# Designing a minibinder against a Spo0A homolog

The target is a stage 0 sporulation protein A (Spo0A) homolog from Bacillota, possibly just one domain of it.

Target sequence: MDSAKILLVEDDQTIAMGLEFALCQEGYTVTACARISEARQALSSHAFHLAILDINLPDGDGYALCKQIKQASPATSIIFLPVHEEEMSAVMGLELGADDYITKPFRLRELLARVKAVLRRGQSLATNMLQVGPLRLYPDQAKVYRQEEELFLTAMEYRLLLAFMRHPGQVLTRSRLMEALWDVDGAFVEDNTLSVYVRRLREKIGDTDAAQPLIATVRGLGYRMEG

Starting binder, 91 residues: DPLIEAAIFLLEYVAEFENDLSNGKKYSPEEIREELRSFWRVLRRLIRLIFKEERSKRDREIAEDLIYEVLEYMMKIRFFARRLEDRDDRR

The site includes a target helix bearing T14, I15, M17, G18, F21, A22 and Q25, the nearby loop residue D12, and a loop from K104 to R107 that leads into a helix bearing L108, R109 and L112. The binder starts with its helix 3 across this surface and its helix 2 touching target M17 and F21.

All structures here are computed, so every effect on binding is a prediction rather than a measurement. Each variant is made from, and compared with, the best design so far, called the parent.

## Variant 1

With Y to E at position 13 in place, the binder is predicted to bind about as before. Neither side chain at this helix 1 position makes steady contact with the target, which probably explains why so different a residue is tolerated. The parent stays.

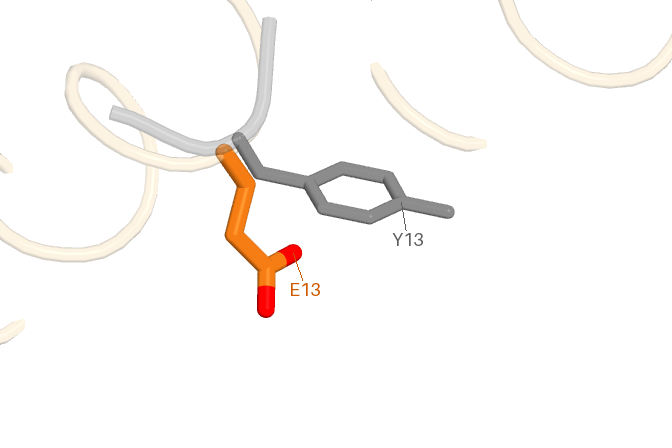
Y to E at position 13, with the old side chain gray, the new one orange and no target residue (blue in these close-ups) near enough to draw. Each close-up shows one of several predicted models, with close polar atoms joined by dashes; a bond that most other predictions lack is treated as absent in the text.

## Variant 2

Our model suggests that E to I at position 72 greatly hinders recognition of the target. In helix 3, the parent's E72 lies against target R107 and L108 and hydrogen-bonds to the L108 backbone. The variant has no reliable pose and is dropped. An isoleucine side chain cannot make that hydrogen bond, a likely reason for the loss.

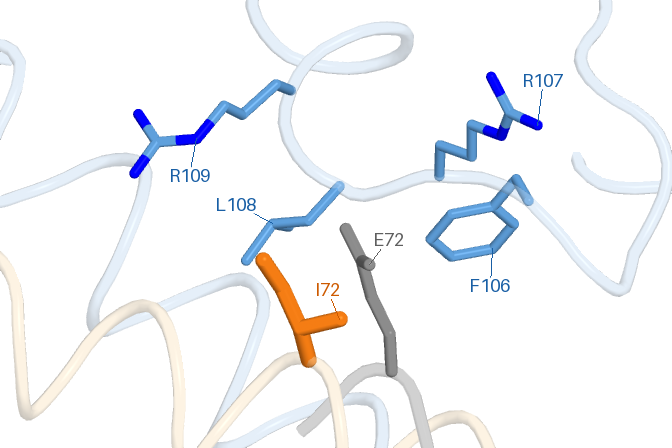
E to I at position 72, beside target F106, R107, L108 and R109.

## Variant 3

Taken together, I to L at position 47, R to L at 60, E to W at 72 and K to S at 76 appear to disfavor predicted binding. In helix 3, W72 touches target R107 but loses the backbone hydrogen bond, L60 makes no steady contact, and S76 only brushes target P105. In helix 2, L47 loses target F21. The binder shifts, bringing helix 1 onto the target. Position 72 is a suspect, though not isolated here, and the parent stays.

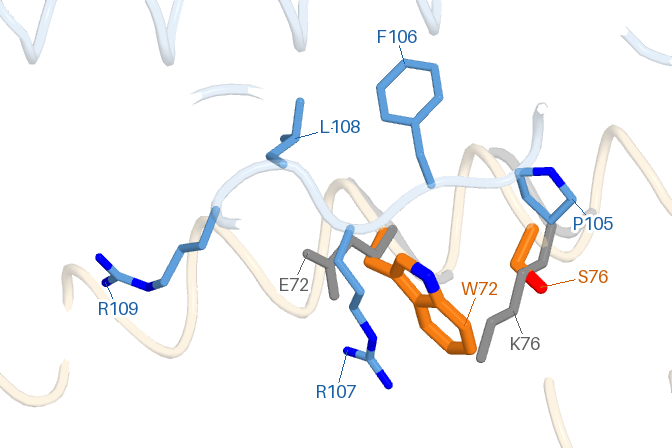
E to W at position 72 and K to S at 76, near target P105 through R109.

## Variant 4

Given V to A at position 42, F to Y at 51, E to D at 72 and F to G at 79, the binder is expected to bind much worse. D72 keeps the backbone hydrogen bond and forms a salt bridge with target R107. In helix 2, Y51 hydrogen-bonds to target Q25, while position 42 remains out of contact. G79 gives up phenylalanine's packing against target I15, K104 and P105, and glycine may also destabilize helix 3. None of the four is kept.

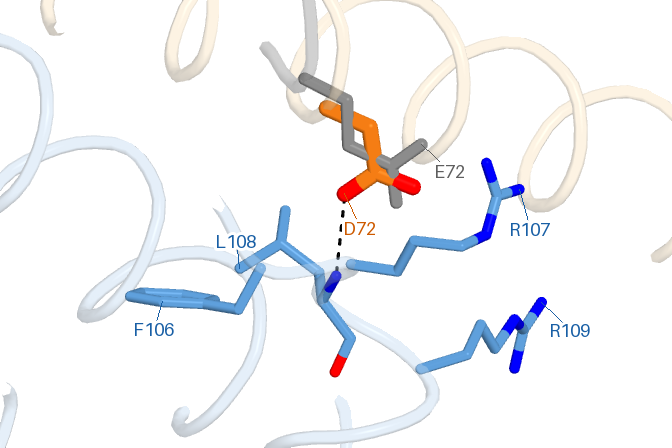
E to D at position 72, beside target F106, R107, L108 and R109.

## Variant 5

Once I to L at position 67, Y to E at 68 and F to M at 79 are made, the binder is predicted to bind far more loosely. All three lie in helix 3, where the parent's I67 touches target F21 and its Y68 packs against target F21, A22, L108, R109 and L112. No dependable pose emerges. Putting a charge into that largely nonpolar patch is a plausible cause, although the other mutations may contribute. The parent stays.

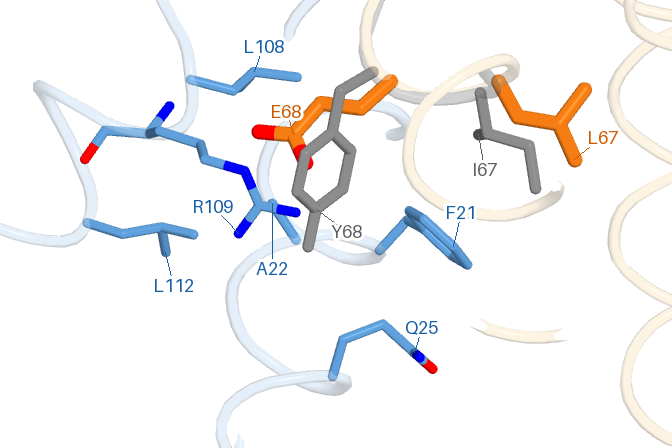
Y to E at position 68 and I to L at 67, overlaid on the parent's pose near target F21, A22, Q25, L108, R109 and L112.

## Variant 6

Our model suggests that W to L at position 40, F to Y at 51 and E to T at 64 jointly enhance recognition. In helix 2, L40 keeps target M17 and adds target Q13, while binder L43 and R44 also reach M17. Y51 rests against target F21 and Q25, which phenylalanine only grazed. In helix 3, T64 gives up a hydrogen bond to Q25. Helix 2 seems to sit more snugly, and this variant becomes the parent.

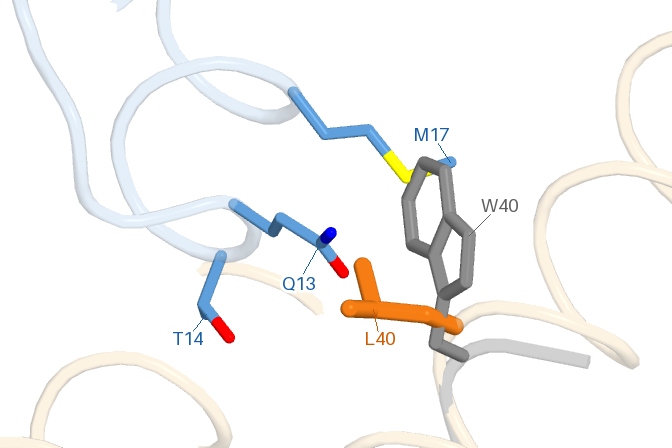
W to L at position 40, beside target Q13, T14 and M17.

## Variant 7

As a group, Y to M at position 68, M to A at 75 and R to N at 78 appear to weaken modeled binding. Along helix 3, M68 keeps most of tyrosine's contacts but loses target L112. A75 no longer reaches target I15, F106 or L108, and N78 replaces a salt bridge to target D12 with a hydrogen bond. Lost packing and lost charge pairing could both matter. The parent stays.

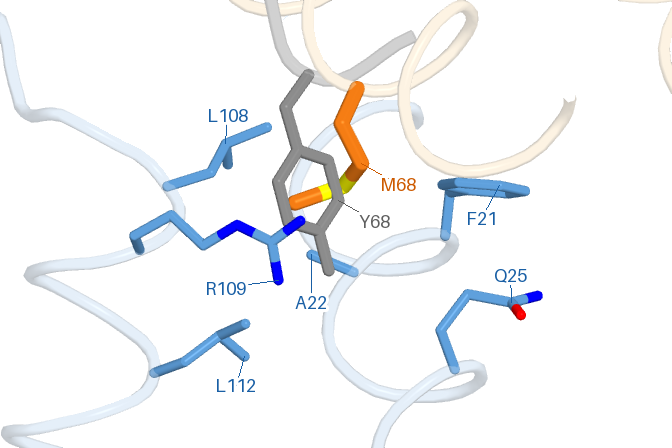
Y to M at position 68, among target F21, A22, Q25, L108, R109 and L112.

## Variant 8

If the binder is given L to M at position 36, L to F at 43 and Y to F at 68, it is expected to bind worse. In helix 2, M36 gains target T14 and F43 still touches target M17. F68 keeps tyrosine's partners, though binder E72 loses a salt bridge with target R107. These contacts offer no clear explanation, and the variant is dropped.

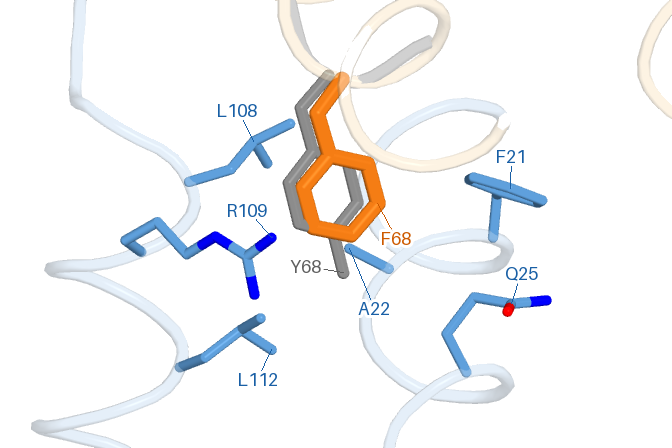
Y to F at position 68, among target F21, A22, Q25, L108, R109 and L112.

## Variant 9

With Y to R at position 51, predicted binding is essentially unchanged. Where tyrosine packed against target F21 and Q25, arginine only skims F21 and C24. New contacts may compensate: binder I47 reaches target M17, and binder T64 meets F21 and hydrogen-bonds to Q25. The parent keeps Y51.

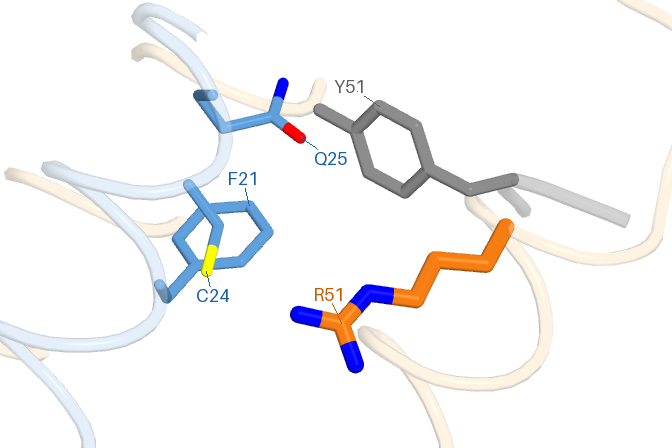
Y to R at position 51, near target F21, C24 and Q25.

## Variant 10

Our model suggests that R to E at position 44, Y to L at 51, R to Y at 60 and M to D at 75 severely hinder recognition. The complex cannot be placed with confidence. In the parent, R44 touches target M17, Y51 touches F21 and Q25, and R60 has no steady partner. M75 lies among target I15, F106 and L108, where aspartate would be costly to bury, but the blame cannot be assigned to it alone. The parent stays.

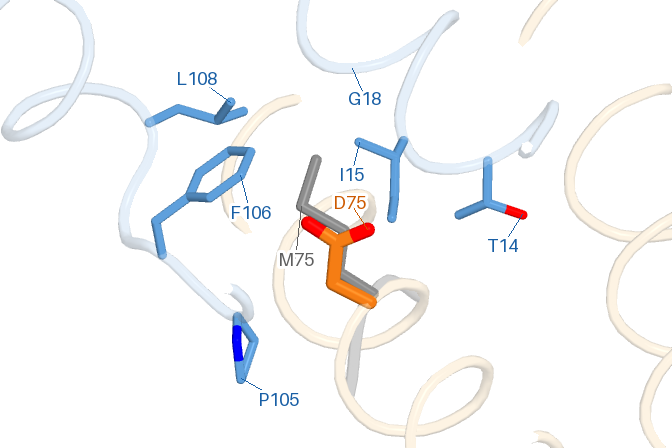
M to D at position 75, overlaid on the parent's pose near target T14, I15, G18, P105, F106 and L108.

## Variant 11

Taken on its own, Y to H at position 51 appears to strongly disfavor predicted binding. H51 makes no steady contact and the pose shifts: binder L40, L43 and R44 leave target M17, and helix 1 moves onto M17 and F21. Since arginine is tolerated here, losing tyrosine's ring cannot be the whole explanation. Histidine may be too short and polar for this spot. It is not kept.

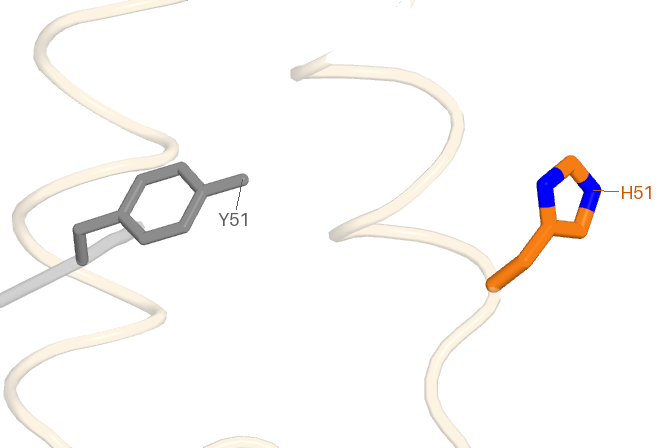
Y to H at position 51, with the parent overlaid on the new pose and no target residue near enough to draw.

## Variant 12

Given L to Y at position 40, L to E at 71 and R to K at 78, the binder is expected to bind far worse. No trustworthy pose is found. The parent's L71, in helix 3, packs against target G18 and L108, a nonpolar surface ill suited to glutamate. The bulkier Y40 beside target Q13 and M17, or the altered partner for target D12 at position 78, may also contribute. The parent stays.

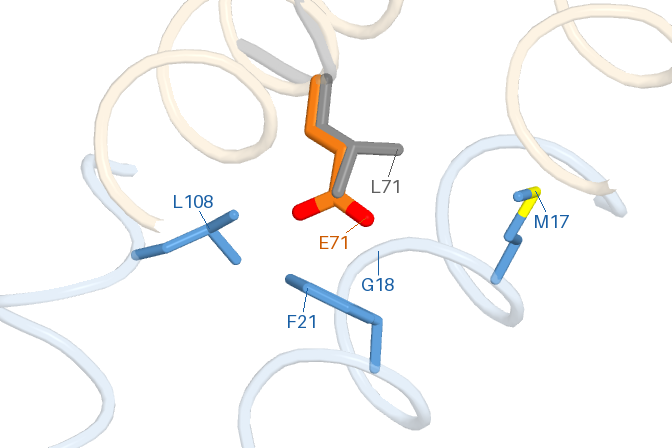
L to E at position 71, overlaid on the parent's pose near target M17, G18, F21 and L108.

## Variant 13

Once I to Y at position 50 is made, the binder is predicted to bind more tightly. Isoleucine at this helix 2 position had no steady contact, whereas tyrosine packs against target F21 and Q25 and hydrogen-bonds to Q25. A longer aromatic side chain with a polar tip seems to suit this mixed surface. Binder Y51 also gains a hydrogen bond to Q25, R44 gains one to target Q13, and I47 reaches target M17. This is the new parent.

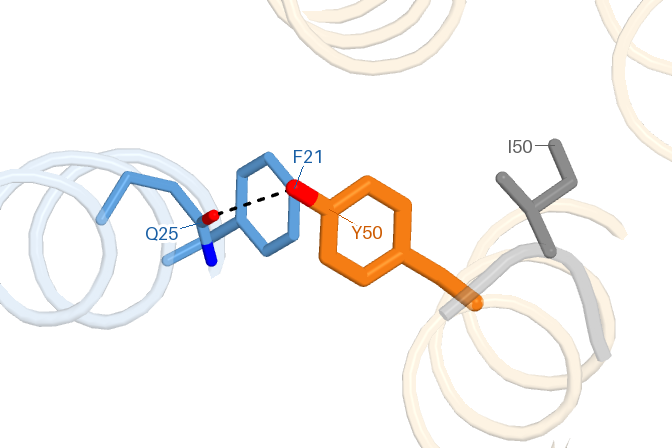
I to Y at position 50, beside target F21 and Q25.

## Variant 14

Our model suggests that R to Y at position 44, I to A at 67 and L to A at 71 sharply impair recognition. The model settles on no reliable pose. The alanines trim side chains that covered target F21, G18 and L108, probably leaving a gap, and the arginine that bonded to target Q13 is gone too. The parent stays.

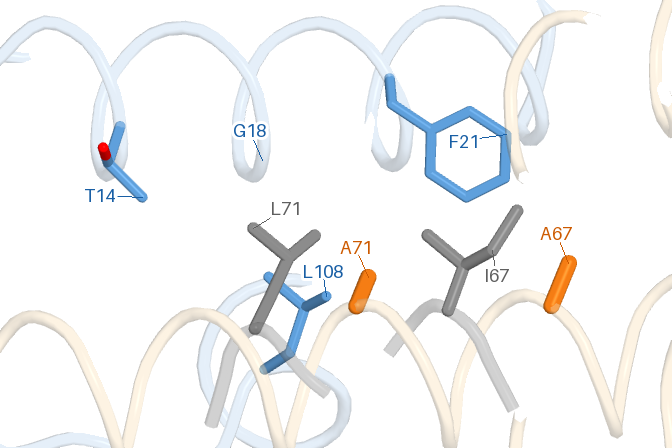
L to A at position 71 and I to A at 67, near target T14, G18, F21 and L108.

## Variant 15

Taken together, T to K at position 64, E to D at 72, M to I at 75 and F to S at 79 appear to favor predicted binding. Along helix 3, K64 packs against target F21 and Q25, which threonine hardly touched. D72 keeps the bond to the target L108 backbone and forms a salt bridge with target R107. I75 trades target I15 for P105 while keeping F106 and L108, and S79 retains P105 but loses target V83. Binder D86 gains a hydrogen bond to target H84.

All four mutations carry forward and share the credit. The result suggests that neither D72 nor the absence of a ring at 79 is enough to explain variant 4.

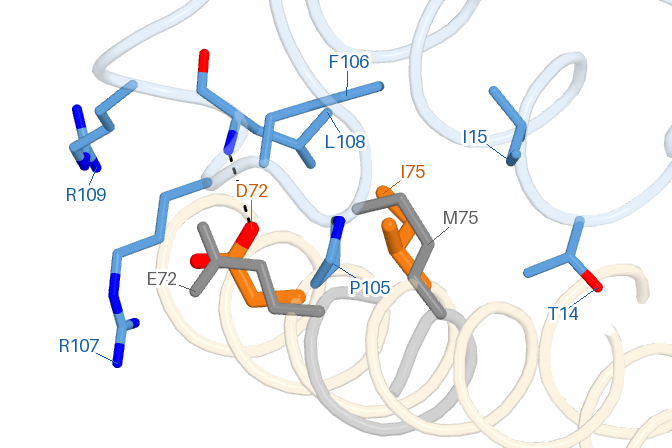
M to I at position 75 and E to D at 72, near target T14, I15 and P105 through R109.

## Variant 16

If the binder is given L to A at position 43, it is expected to bind better. Alanine still touches target M17. In helix 3, L71 gains target F21, I75 gains I15, and Y68 gains Q25 while losing L108. A smaller residue may let the helices settle closer, consistent with the poorer showing of the variant containing F43. This becomes the parent.

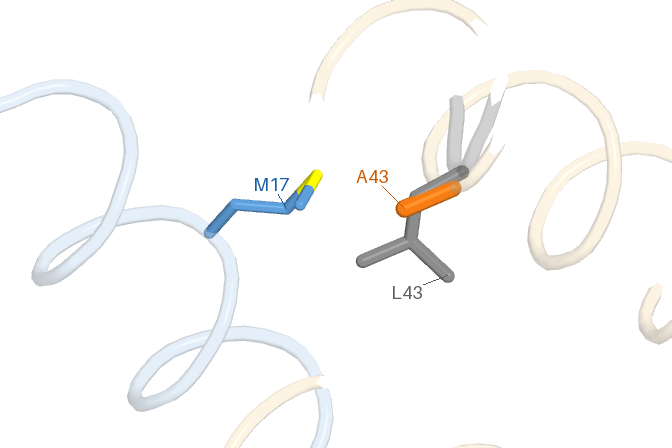
L to A at position 43, beside target M17.

## Variant 17

With L to N at position 11, E to T at 35 and R to A at 44, the binder is predicted to bind far more loosely. Positions 11 (helix 1) and 35 (helix 2) make no steady contact before or after. A44 loses the hydrogen bond to target Q13, and binder L40, I47 and K64 lose target Q13, M17 and F21, respectively. Losing arginine may loosen helix 2, though N11 could instead disturb the binder's fold. The parent stays.

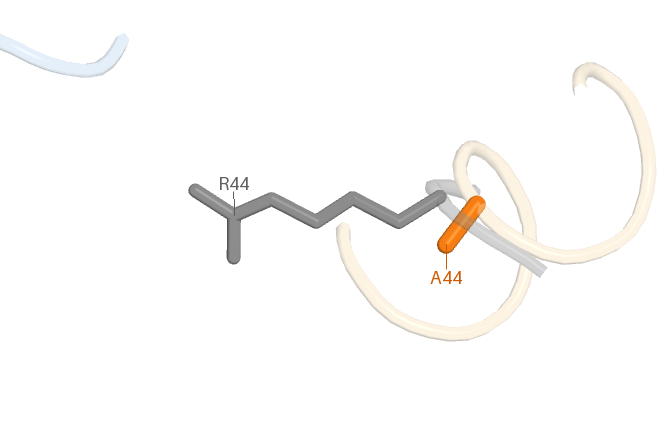
R to A at position 44, with the parent overlaid on the new pose and no target residue near enough to draw.

## The final design

The best design is variant 16, which accumulates the mutations of variants 6, 13, 15 and 16. It is predicted to bind far better than the start, with a confidently modeled interface.

Final sequence: DPLIEAAIFLLEYVAEFENDLSNGKKYSPEEIREELRSFLRVARRLIRLYYKEERSKRDREIAKDLIYEVLDYMIKIRSFARRLEDRDDRR

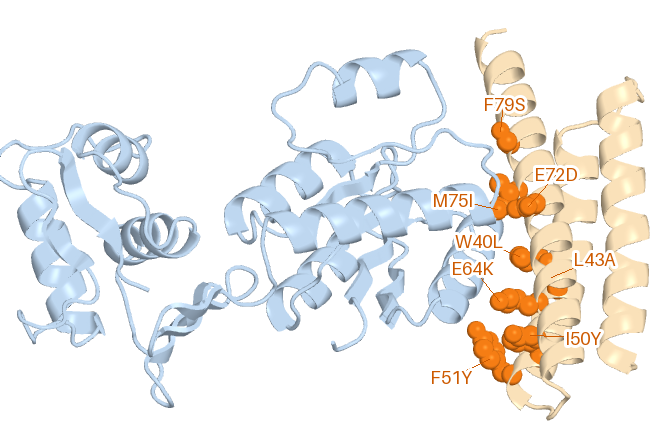
The final complex, with the target pale blue, the binder pale orange and side chains that differ from the start as orange spheres.

## What this target wants

The predictions favor a hydrophobic center on helix 3, with binder I67, Y68, L71 and I75 covering target I15, G18, F21, A22, F106, L108 and L112. Variants that put an acid at 68, 71 or 75, or alanine at 67, 71 or 75, all fare worse, though always alongside other mutations.

Around that center, they favor complementary charges. Binder position 72 calls for an acid that can bond to the target L108 backbone and pair with R107, rather than a nonpolar residue. Binder D65 pairs with target R109, and binder R78 with target D12.

On helix 2, the models favor leucine at 40 and a small residue at 43 against target M17, arginine at 44 toward target Q13, and tyrosine at 50 against target F21 and Q25. Position 51 accepts tyrosine or arginine, but histidine is best avoided there.